The target was a putative pre-16S rRNA nuclease from a Chloroflexota bacterium.

Target sequence: MRYLALDVGNKRVGVAVGSSEARIATPLTVIERTSVEQDAARILAIAREYEVEQIIVGLPRNADNSTSEQETLTRAYSAQLESALHLPITFYDERYSTSAALAQQRTRGVNEKRGRATLDANAAAVILQDFLDKLDVEG

Starting nanobody, numbered sequentially along the chain: QVQLQESGGGLVQAGGSLRLSCAASGSISRFYVMTWYRQAPGKQREWVATMLFDTPNYYASSVEGRFTLSRDNAKNTVYLQMNSLKPEDTAVYYCNLFQRIEDYWGQGTQVTVSS

All structures and outcomes below were predicted computationally, and none was measured.

## Mutant 1: S29N/F31Y

In the starting nanobody, the first reference, CDR1 residue S29 hydrogen-bonded to target E49, and F31 lay against target R48. The S29N/F31Y mutant was predicted to be a worse binder and was set aside. Both new residues kept these contacts, but binder R100 lost its packing against E49, a possible cause.

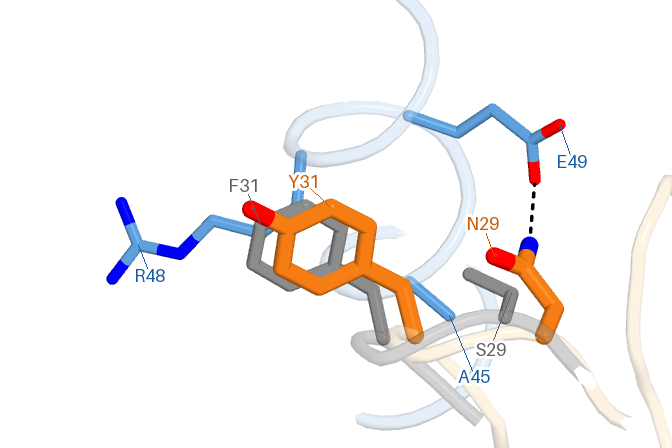
S29N/F31Y near target A45, R48 and E49, with old side chains gray, new ones orange and target residues blue. Throughout, dashed lines are the polar contacts of just the one model drawn; only those that persist from model to model count as bonds in the text.

## Mutant 2: S29T/F98L

Binder S29 bonded to target E49, while F98 in CDR3 covered target R42, A45 and I46. With S29T/F98L, predicted affinity fell sharply, and the reference stood. No reliable complex emerged. Leucine may have covered the helix less fully than the ring, although S29T could also have contributed.

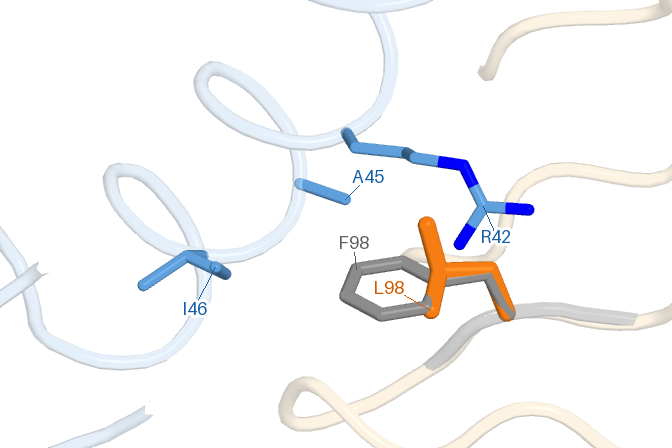
F98L laid onto the reference pose, beside target R42, A45 and I46.

## Mutant 3: N96Q/I101L

In CDR3, N96 hydrogen-bonded to target R42, and I101 rested on target T29. The computed effect of N96Q/I101L on binding was positive, and this mutant became the reference. Q96 only grazed R42, whereas L101 reached target I46 as well as T29, and binder F31 gained contact with target E49. Broader packing may have outweighed the lost hydrogen bond.

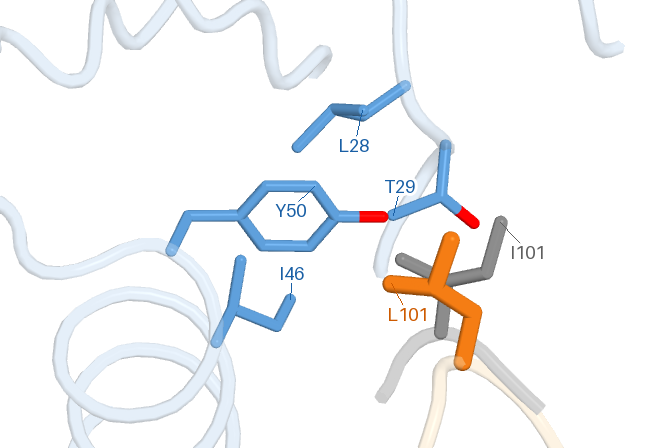
I101L among target L28, T29, I46 and Y50.

## Mutant 4: S29V/D103Y

Binder S29 hydrogen-bonded to target E49, and D103 in CDR3 formed a salt bridge with target R42. The S29V/D103Y mutant was predicted to bind about as well as the reference, which was kept. The pose differed, with V29 against E49 and Y103 touching target I24 and hydrogen-bonding to target T26. These contacts may have offset the missing salt bridge.

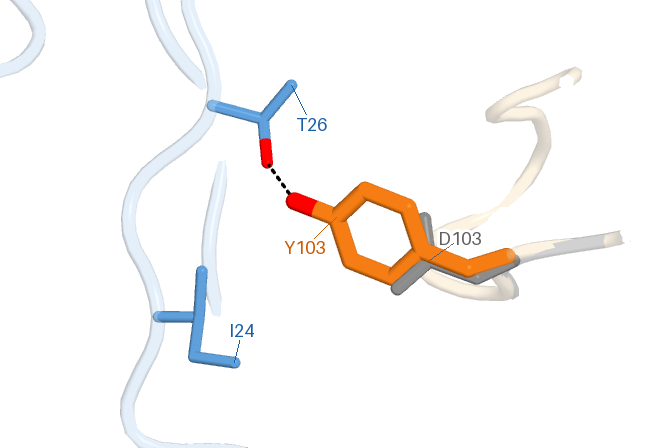
D103Y near target I24 and T26, with the old binder laid onto the new pose.

## Mutant 5: L52I/Y58I

In CDR2, L52 sat against target A41, while Y58 had no consistent partner. With L52I/Y58I, modelled affinity rose, and both mutations were carried forward. I52 stayed on A41, and I58 met target E37. The added packing was a plausible cause, but neither mutation was tested alone.

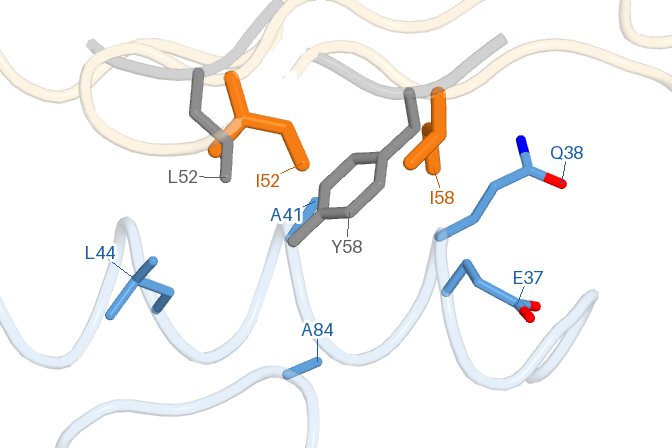
L52I/Y58I with target E37, Q38, A41, L44 and A84.

## Mutant 6: T50V/Q96E

T50 in CDR2 and Q96 in CDR3 only brushed target Q38 and R42, respectively. The predicted effect of T50V/Q96E on binding was negative, and the pair was dropped. Yet V50 packed against Q38, E96 formed a salt bridge with R42, and binder T35 gained a hydrogen bond to Q38. These gains did not explain the decline; stripping water from the new carboxylate may have been costly.

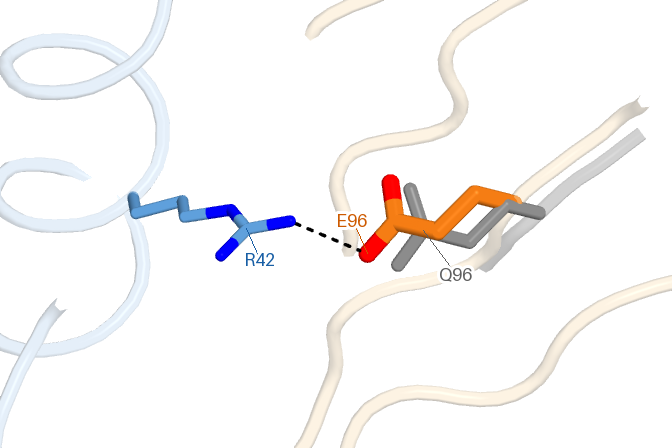
Q96E beside target R42.

## Mutant 7: S29R/I52Y

Binder S29 bonded to target E49, and I52 contacted target A41. The S29R/I52Y mutant was predicted to be a far worse binder and was discarded. Its placement was uncertain. Tyrosine may have been too bulky so near the helix, but its effect could not be separated from the arginine's.

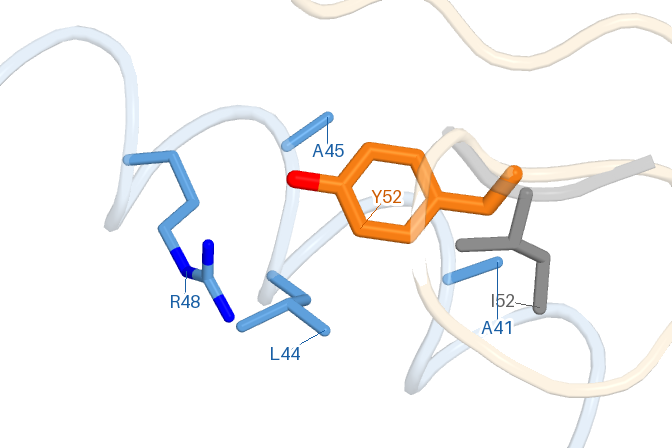
I52Y with target A41, L44, A45 and R48.

## Mutant 8: V33K

V33 in CDR1 also lay against target A41. With V33K, computed affinity fell steeply, so valine stayed. No dependable binding mode was found. A long, charged lysine probably fitted poorly against this small nonpolar residue, especially with the positive target R42 nearby.

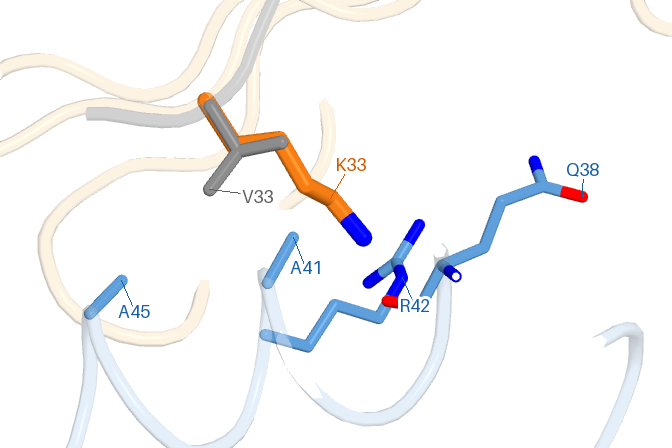
V33K laid onto the reference pose, near target Q38, A41, R42 and A45.

## Mutant 9: T35S/F53P

T35 in CDR1 lightly touched target Q38, and F53 in CDR2 spanned target L44, A45 and R48. The modelled effect of T35S/F53P on binding was roughly neutral, leaving the reference unchanged. S35 made no lasting contact, while the P53 backbone and binder T55 hydrogen-bonded to R48. These bonds may have compensated for losing the ring.

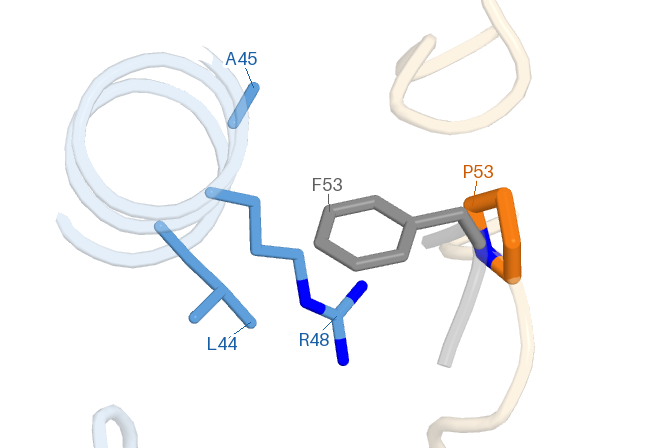
F53P beside target L44, A45 and R48.

## Mutant 10: F98D/D103E

Binder F98 covered target R42, A45 and I46, and D103 paired with R42. The F98D/D103E mutant was a far worse binder in the prediction and was rejected. It could not be placed reliably. Because D103E preserved the charge, the likelier cause was a carboxylate replacing the ring on a largely nonpolar patch.

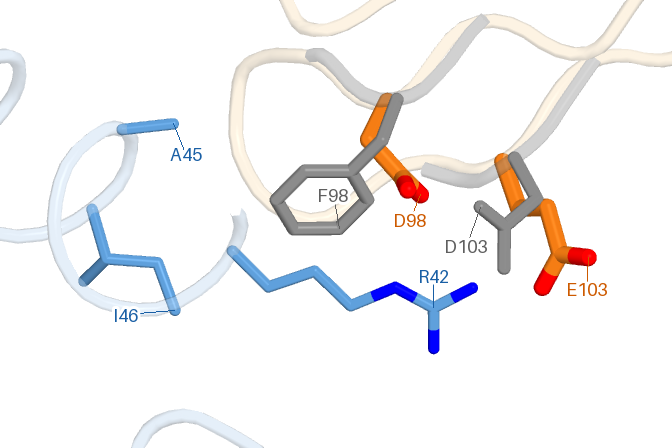
F98D/D103E with target R42, A45 and I46.

## Mutant 11: F31Y/R100Q

Binder F31 rested on target R48 and E49, and R100 in CDR3 formed a salt bridge with E49. With F31Y/R100Q, predicted affinity fell, and neither mutation was kept. Y31 preserved the ring's contacts, but Q100 offered E49 only a hydrogen bond, suggesting that the charge pairing mattered.

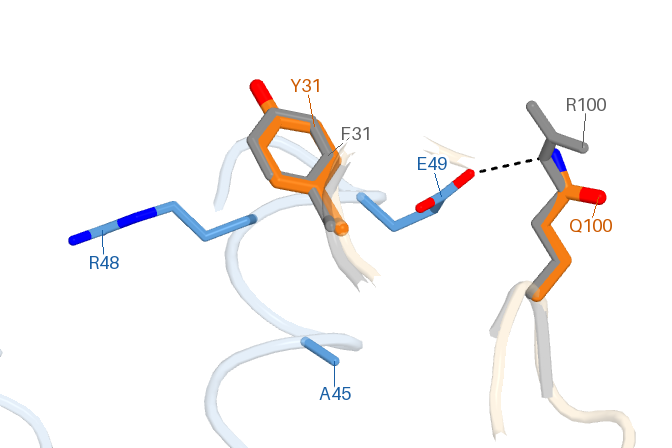
F31Y/R100Q near target A45, R48 and E49.

## Mutant 12: Y32G/I52V

Y32 in CDR1 had no stable target contact, and binder I52 touched target A41. The computed effect of Y32G/I52V on binding was negative, and the reference stood. G32 likewise lacked a partner, and V52 still met A41. Binder F53, however, traded its packing on target L44, A45 and R48 for a backbone hydrogen bond to R48, while binder R100 gained one to target E49. The smaller residues may have left F53 less well supported.

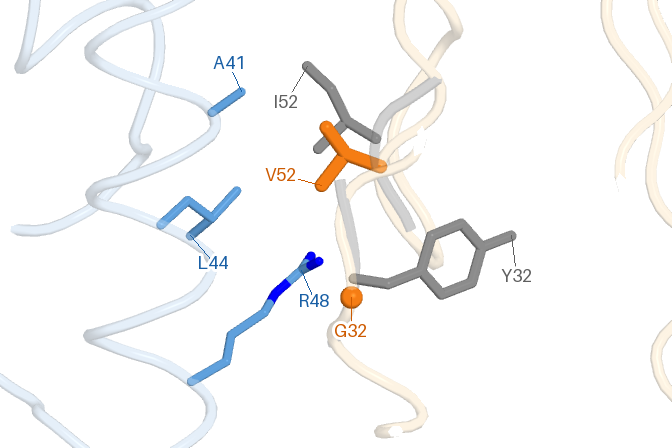
Y32G/I52V with target A41, L44 and R48.

## Mutant 13: F31Y

Binder F31, which lay against target R48 and E49, was next changed alone. The F31Y mutant was predicted to be about as good a binder as the reference and was not adopted. Y31 made the same contacts, so the hydroxyl appeared tolerated. This implicated R100Q in mutant 11 and, less securely because the reference differed, S29N in mutant 1.

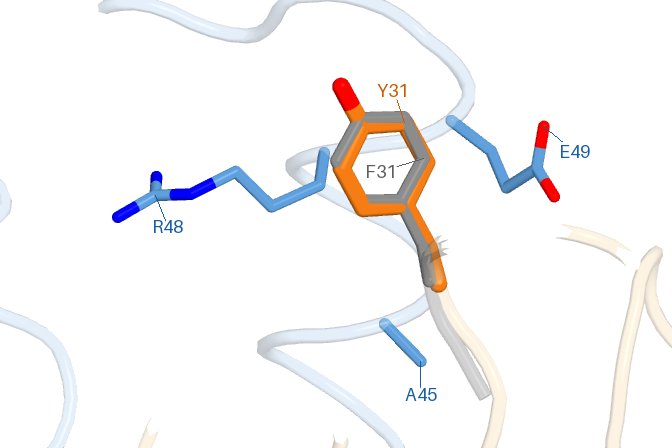
F31Y beside target A45, R48 and E49.

## Mutant 14: P56R

P56 in CDR2 made no persistent contact with the target. With P56R, modelled affinity rose, and the mutant became the reference. R56 hydrogen-bonded to the backbone of target A84. Arginine probably helped by supplying the reach and hydrogen-bond donors that proline lacks.

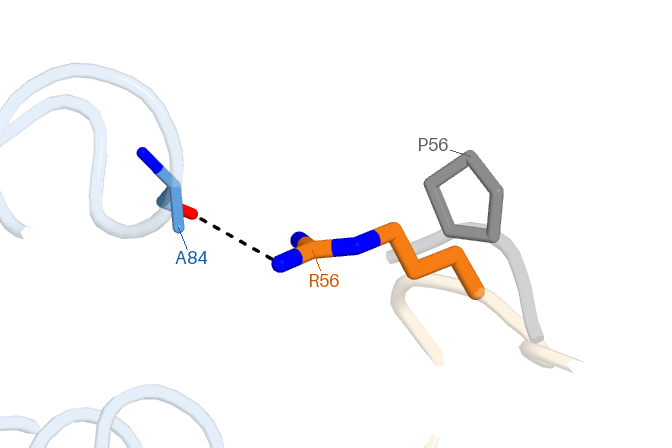
P56R beside target A84.

## Mutant 15: D103R

Binder D103 formed a salt bridge with target R42. The predicted effect of D103R on binding was strongly negative, so aspartate was retained. No trustworthy complex was obtained. Reversing the charge probably turned attraction to R42 into repulsion, a penalty that the neutral tyrosine of mutant 4 would have avoided.

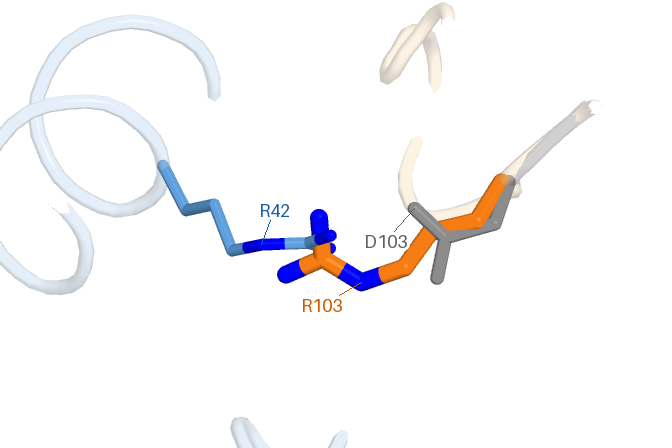
D103R laid onto the reference pose, beside target R42.

## Mutant 16: R56P/F98Y

Binder R56 bonded to the backbone of target A84, and F98 covered target R42, A45 and I46. The R56P/F98Y mutant was computed to be a worse binder and was set aside. Y98 kept the ring's contacts, but the A84 bond disappeared, as did the salt bridge from binder R100 to target E49. Undoing P56R could have accounted for the decline, leaving the effect of F98Y unresolved.

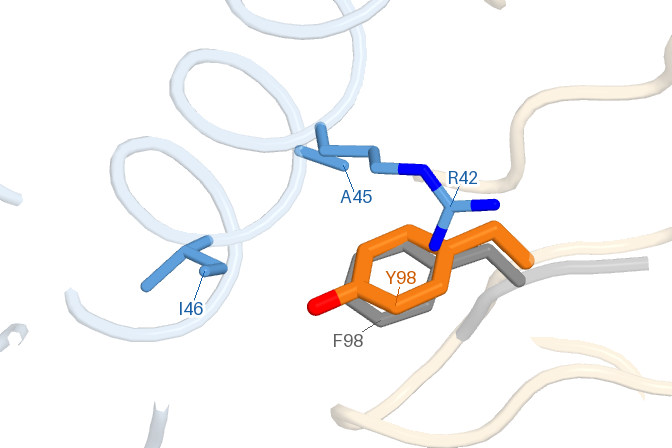
F98Y with target R42, A45 and I46.

## Mutant 17: F98E

Binder F98, seated on target R42, A45 and I46, was replaced alone. With F98E, predicted affinity fell sharply, and phenylalanine was retained. The binding geometry was unresolved. Together with mutants 2 and 10, this suggested that the patch needed a broad ring, for which a charge complementary to R42 was no substitute.

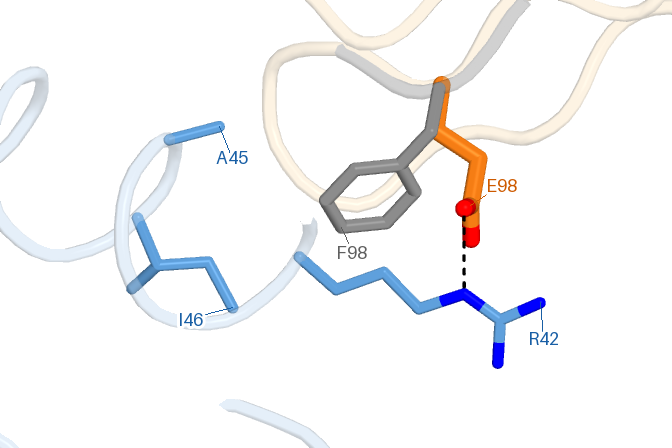
F98E with target R42, A45 and I46.

## Final design and target preferences

The best design was mutant 14, which carried L52I/P56R/Y58I/N96Q/I101L and was predicted to bind far better than the starting nanobody.

Final sequence: QVQLQESGGGLVQAGGSLRLSCAASGSISRFYVMTWYRQAPGKQREWVATMIFDTRNIYASSVEGRFTLSRDNAKNTVYLQMNSLKPEDTAVYYCQLFQRLEDYWGQGTQVTVSS

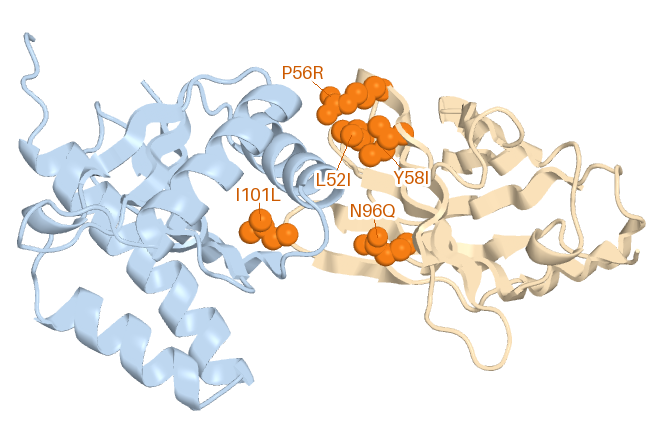
The final complex, with the target pale blue, the binder pale orange and side chains that differ from the start as orange spheres.

The predictions favored nonpolar packing along the target helix from E37 to Y50. At its center, they preferred an aromatic ring at binder position 98, over target R42, A45 and I46, and aliphatic residues at 33 and 52, against target A41. Binder F31, F53, I58 and framework W47 extended this surface, and L101 lay against target L28, T29, I46 and Y50 in the final design.

Around that core, the predictions favored matched polar partners: binder R100 and S29 for target E49, binder D103 for target R42, and binder R56 for the backbone of target A84. Position 31 accepted tyrosine, while P53 and Y103 were each tolerated within a double mutant that formed alternative contacts.

The clearest changes to avoid were lysine at 33, an acid at 98 and arginine at 103. Removing the charge at 100 was also disfavored, as were the pairs S29R/I52Y, Y32G/I52V and T50V/Q96E, the last despite its added contacts.